Scientist: How does a small helical binder grip a surface that mixes greasy side chains with lysines, arginines and an aspartate? That is the problem posed by this site on a bacterial ubiquinol-cytochrome C chaperone.

The target sequence is MIFGLFRRNKGDETIRSLYGAIVAQSRNPAFFRDHGVADTVEGRFEMVALHMFLVLHRLKEESAERRELGQALVNLMFFDLDRGLRELGVADTKVPRRIKKMGQAFYGRVKVYDEALASGEPRQLEQALLRNVLGRPEGEAASLAAYVRAAAAELAALPFEHLASARISFPRVERI

The starting 72-residue minibinder is MTEKERRRFLRKFRKVLRKLLKELRKDDDGDGDGEFAKKLGDNFWVLWDFFDYLRKYDPRDDDDIVAFFALV

Predicted complex (target, then binder):
């Protein structure tokens, strides 16, 4: 059976490009330099999770057919997490437990960020980012919260056809 | 949401939950083969739609969802 050849069609390349753009933005040095995100494996995961959430949130109200784009992104993220742990030398027998924990964390982030964006309470998003991304019980996350709201607004205005062709944009992190 | 729509939605969620719990018990017993994470990912939109349902139903029930991901 020739799965590899047929599975690597144009749509597969587009999903990889879109995921790559999500990861590239999440790794912008300005987040770690200017917004207080710890430059650790944990902080990098939180940034990927946050940007994945923003794109998936944009797709949430699309048709079931169109939401398949988001499903493909989630599947690719889990594959990438699995592969990354193995490349870092995590034993094959320990990877499933690690991916379970990361998956649980990702769904927790989706829930709290979605609630925060739906809330009329400005500090709810700041608190979610403070606890989950910055890892602090107290402090400020106003600049990161402003970025997240701007990114959500930009993505909301982005036509689906742009997402479906991996033509995505985010606010400039350096200007927040 | 009509009662008919609510019942249909909850049946769908219960199916997903049963699958996730079955795989989670395997992982906890040391029999894990990564199927929990796969099923978690494969059902992304169903789980998010359920979060939305619980938000309208009773916010304090959110602890059950969080407990599901933390315990199971």

Colleague: The binder lays its second helix against the target's helices. The structures here are computed, so every effect on binding is a prediction, not a measurement.

Scientist: Should the F44L variant bind worse than the running best, our starting design?

Colleague: No, about the same is predicted, so Phe44 stays. Binder Phe44 rests against target Leu56, Val74, Phe106, Tyr107 and Val110. Leucine gives up Phe106 and Val110 but picks up Gly70 and Gln71, which suggests an aromatic ring is not essential.

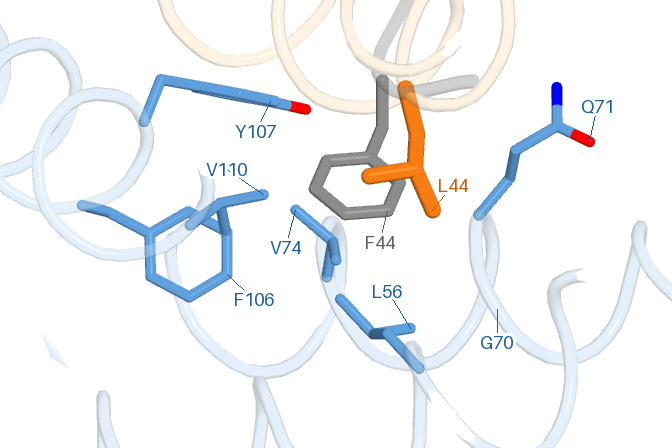
F44L near target Leu56, Val74 and Phe106, with the old side chain gray, the new one orange and target residues blue. The close-ups each come from a single predicted structure, whose polar contacts are dashed; a bond that most other predictions lack is treated as absent in the text.

Scientist: Tell me whether L40F leaves binding better or worse.

Colleague: Worse, by prediction. Binder Leu40 lies against target Gly103 and Tyr107, with a backbone hydrogen bond to the latter. Phenylalanine reaches Phe78 but loses Gly103 and that bond, perhaps because the ring is too bulky to sit as close.

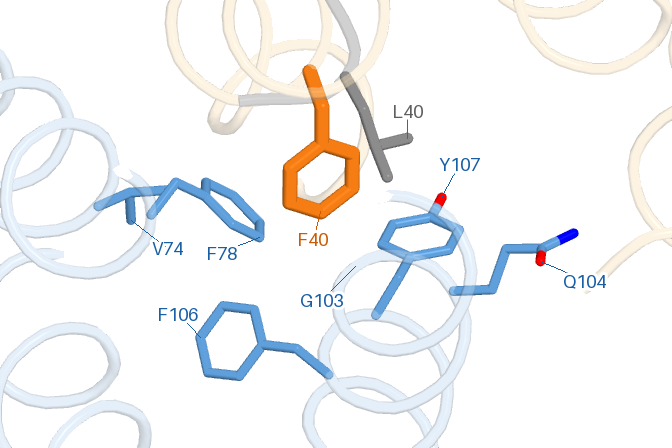
L40F with target Phe78, Gly103 and Tyr107.

Scientist: Pick the word for W45D binding: stronger or weaker?

Colleague: Much weaker in the model, with no reliable binding pose. Binder Trp45 covers target Leu56, Leu59, Lys60 and Arg67 and hydrogen-bonds to the Arg67 backbone. Aspartate might seem to suit those positive neighbours, but it probably cannot replace the broad nonpolar surface.

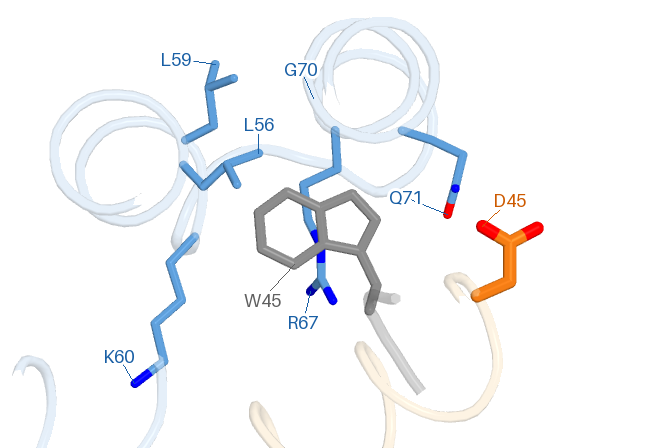
W45D, laid onto the earlier design's pose, near target Leu56, Leu59, Lys60 and Arg67.

Scientist: Characterise the effect of D27E.

Colleague: Favourable: predicted binding improves, and this becomes the running best. Asp27, on the binder's first helix, only grazes target Lys100. Glutamate keeps the charge and rests on Pro96, so its extra reach is the likely benefit.

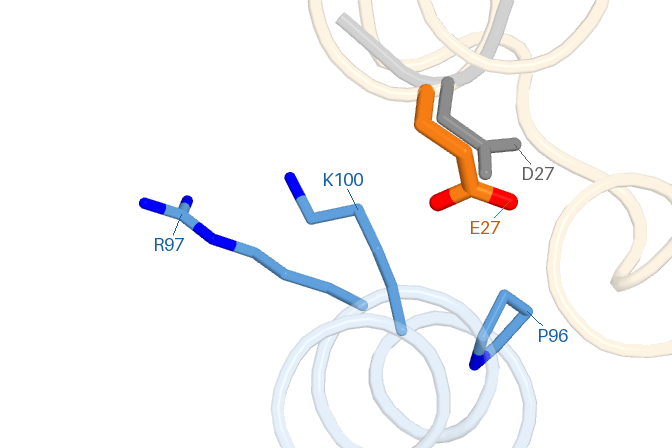
D27E with target Pro96, Arg97 and Lys100.

Scientist: So if I introduce F44Y, does binding go down?

Colleague: Yes, it is predicted to drop sharply, and no convincing pose emerges. Tyrosine adds just a hydroxyl to binder Phe44. Since leucine is tolerated, I infer that the greasy pocket around target Val74 and Phe106 lacks room or a partner for that polar group.

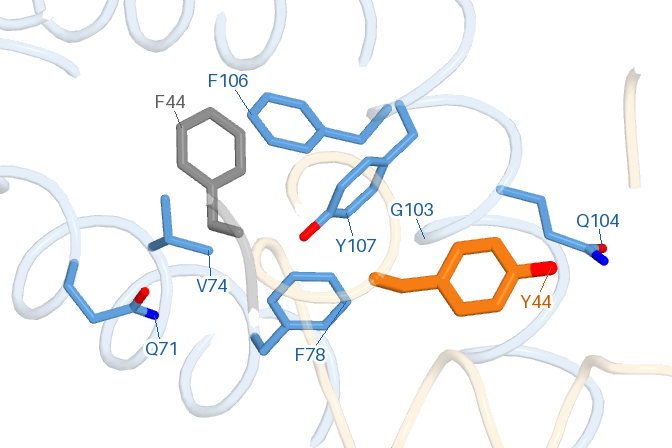
F44Y, laid onto the earlier design's pose, near target Val74, Phe106 and Tyr107.

Scientist: Should G30E/A37T bind worse than the running best?

Colleague: Yes, worse is the prediction. Binder loop position 30 makes no lasting target contact as either residue. Ala37 touches target Ile99, and threonine adds Phe78. These contacts don't explain the loss, and neither mutation can be singled out.

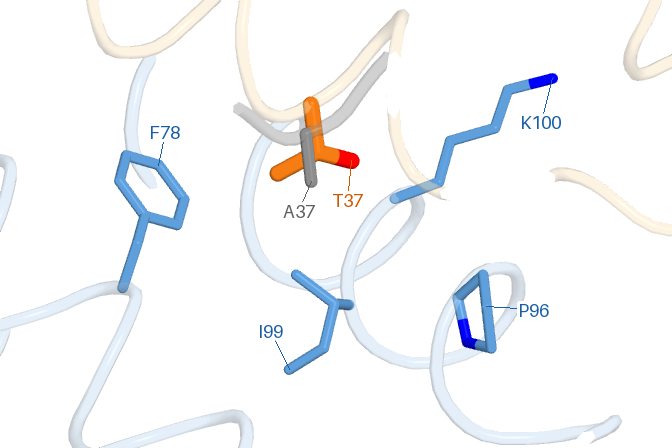
A37T with target Phe78 and Ile99.

Scientist: Does W48R leave binding better or worse?

Colleague: Far worse, as modelled, with no dependable pose. Binder Trp48 nestles among target Phe53, Leu56, His57, Lys60 and Val110 while hydrogen-bonding to Asp114. Arginine could in principle pair with Asp114, but it would probably fill the pocket poorly and bring positive charge near Lys60.

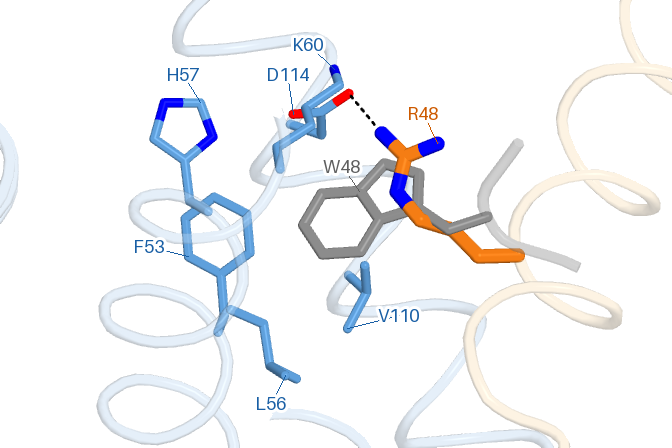
W48R with target Phe53, His57, Lys60 and Asp114.

Scientist: And W48R/L71I: stronger or weaker?

Colleague: Predicted to be much weaker, again without a trustworthy pose. Leu71, on the binder's third helix, has no steady hold on the target beforehand. Isoleucine there offers no rescue, and losing Trp48 is enough to account for the result.

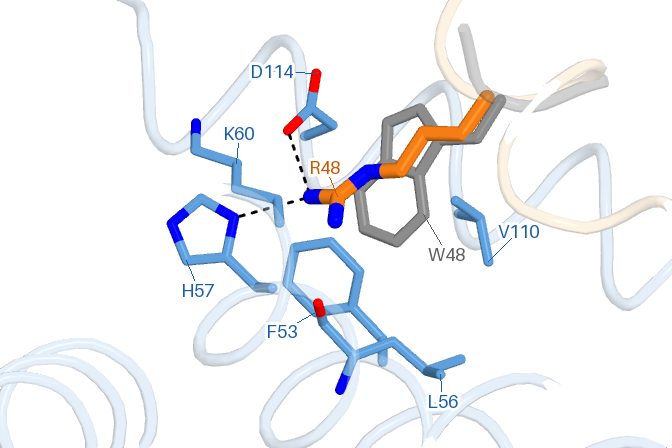
W48R with target Phe53, Leu56 and Val110.

Scientist: How would you characterise F36Y/L47E?

Colleague: Very unfavourable: predicted binding suffers, and the binder docks differently. Binder Phe36 lies on target Lys100, and Leu47 on Tyr107. In the new pose, Tyr36 meets Gln104 and Tyr107, while Glu47 makes a backbone hydrogen bond with Gln71. Both mutations make nonpolar contact residues more polar, so either could be responsible.

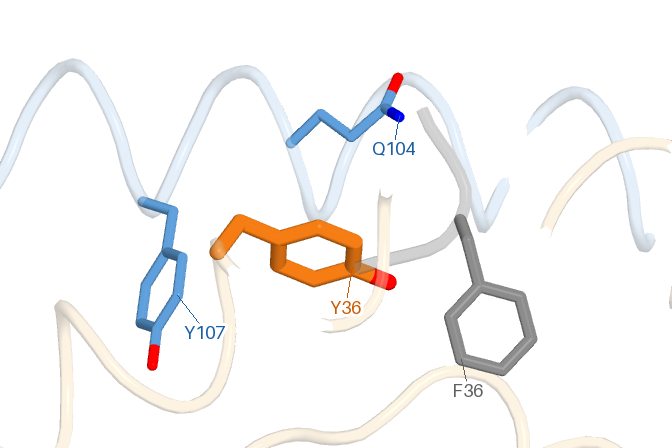
F36Y near target Gln104 and Tyr107, with the old binder laid onto the new pose.

Scientist: If I introduce D42L/N43V, does binding go down?

Colleague: Yes, steeply, according to the prediction. Binder Asp42 brushes target Gln71 and Asn75, and Asn43 brushes Gln71 and Tyr107. The greasy replacements gain no firm contact, and the pose shifts, parting binder Ala37 from target Ile99 and binder Leu40 from target Gly103. This rim may prefer polar partners.

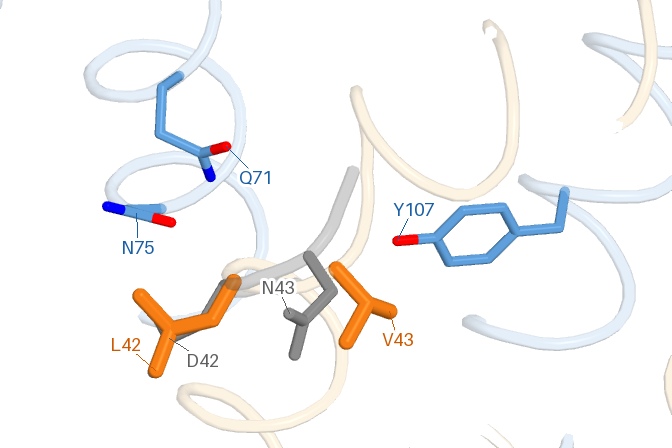
D42L/N43V with target Gln71, Asn75 and Tyr107.

Scientist: Should L24N/Y53I bind worse than the running best?

Colleague: No, it is predicted to bind better, and both mutations join D27E in the new running best. Binder Leu24 by now only skims target Lys100, whereas asparagine hydrogen-bonds to it, and binder Glu27 also settles against that lysine. Binder position 53 has no persistent contact either way. The new bond is a plausible cause, but the two mutations' shares are unknown.

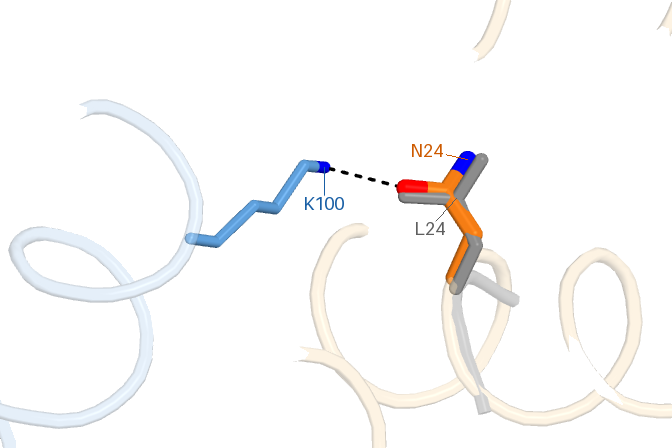
L24N with target Lys100.

Scientist: On that background, does W48R leave binding better or worse?

Colleague: Far worse once more, with no credible pose predicted. The gains around target Lys100 apparently cannot replace binder Trp48's fit beside target Phe53 and its hydrogen bond to Asp114.

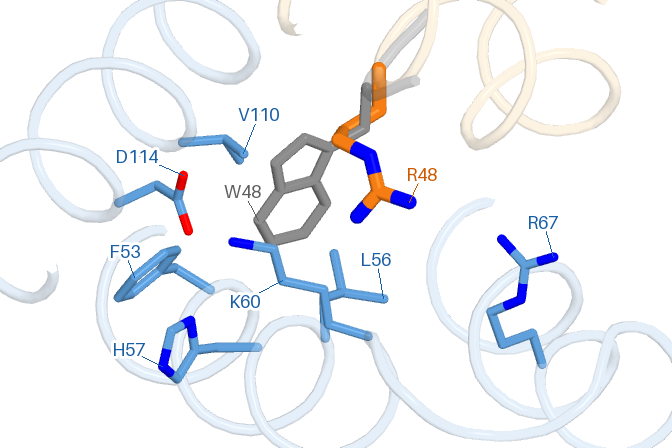
W48R with target Phe53, Lys60 and Asp114.

Scientist: Which word fits G41K/L54V, stronger or weaker?

Colleague: Weaker, in the prediction. Binder Lys41 keeps the backbone hydrogen bond from Gly41 to target Gln71 and adds contacts with Asn75 and Phe78. Binder position 54 stays clear of the target. However, binder Glu27 leaves target Pro96 and Lys100, and binder Asp28 loses its salt bridge to Lys100. Binder Asp33 moves against Pro96, Arg97 and Lys100 instead, seemingly a poor trade.

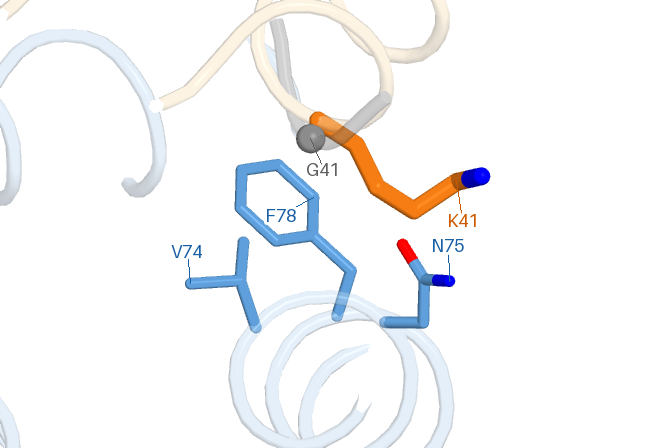
G41K with target Val74, Asn75 and Phe78.

Scientist: Characterise the effect of G30E alone.

Colleague: Strongly unfavourable for predicted binding. Binder Gly30 has no stable target contact, while glutamate reaches target Thr93 and Pro96. Again the binder's Glu27 and Asp28 lose their hold as Asp33 moves in. Glycine may permit a loop shape that positions the first helix, which could also contribute to the G30E/A37T result.

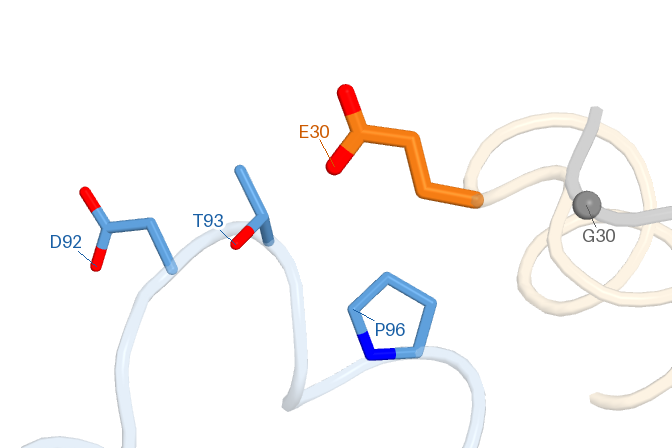
G30E near target Asp92, Thr93 and Pro96, with the old binder laid onto the new pose.

Scientist: So if I introduce G41K by itself, does binding go down?

Colleague: Yes, the predicted fall is large. Lysine again reaches target Asn75 and Phe78, with the same exchange of binder Glu27 and Asp28 contacts for those of Asp33. A long side chain here probably disturbs how the binder sits. The loss is milder with L54V present, for reasons the contacts don't reveal.

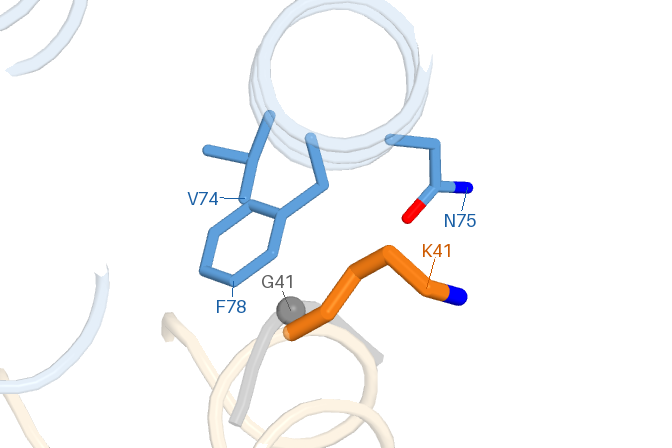
G41K with target Val74, Asn75 and Phe78.

Scientist: Should A37M/F44V bind worse than the running best?

Colleague: Yes, far worse by prediction, and no pose is well supported. Binder Ala37 fits against target Phe78 and Ile99, where methionine may be crowded. Valine may underfill the pocket that binder Phe44 occupies between target Leu56 and Phe106. Either or both could be at fault.

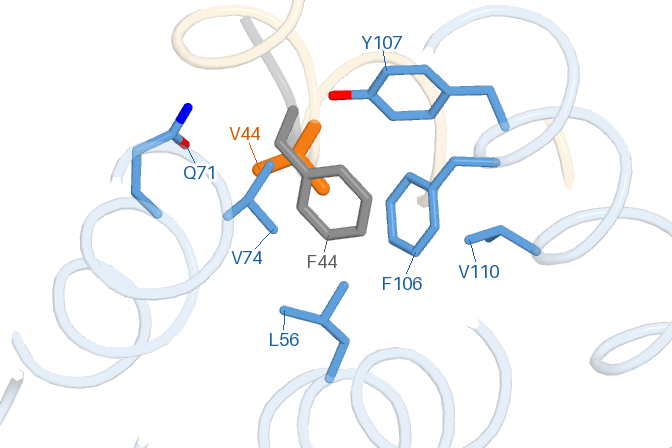
F44V with target Leu56, Val74, Phe106 and Tyr107.

Scientist: Which design comes out best overall?

Colleague: The one carrying L24N/D27E/Y53I. It is predicted to bind far better than the start, with a confidently modelled interface.

Its sequence is MTEKERRRFLRKFRKVLRKLLKENRKEDDGDGDGEFAKKLGDNFWVLWDFFDILRKYDPRDDDDIVAFFALV

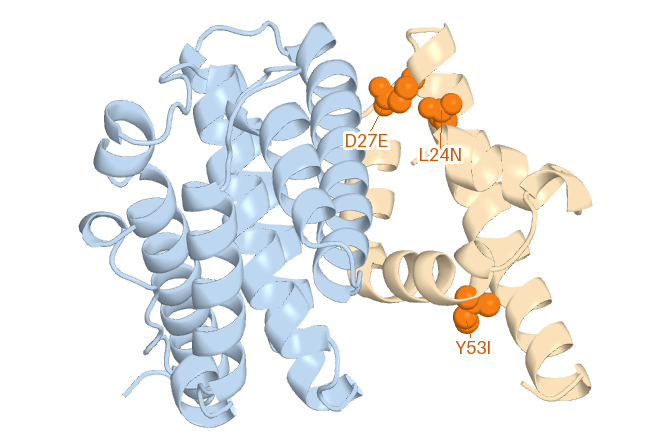
The whole final complex, with the target pale blue, the binder pale orange and side chains that differ from the start as orange spheres.

Scientist: What does this target want from a binder?

Colleague: The predictions favour a nonpolar core on the binder's second helix: leucine at 40, phenylalanine or leucine at 44, and tryptophans at 45 and 48, which combine broad packing with hydrogen bonds. Around it, the best design keeps Phe36, Leu47 and Phe51, while Asp49 and Asp52 form salt bridges with target Arg67 and Lys60. Near target Pro96 and Lys100, the models favour polar and acidic partners, as supplied by binder Asn24, Glu27 and Asp28.

They also favour keeping the binder's glycines at 30 and 41 and, less certainly, a small residue at 37 and polar ones at 42 and 43. They argue against charges in place of the tryptophans, tyrosine at 44, phenylalanine at 40, and added contacts that cost the first helix its hold on target Lys100.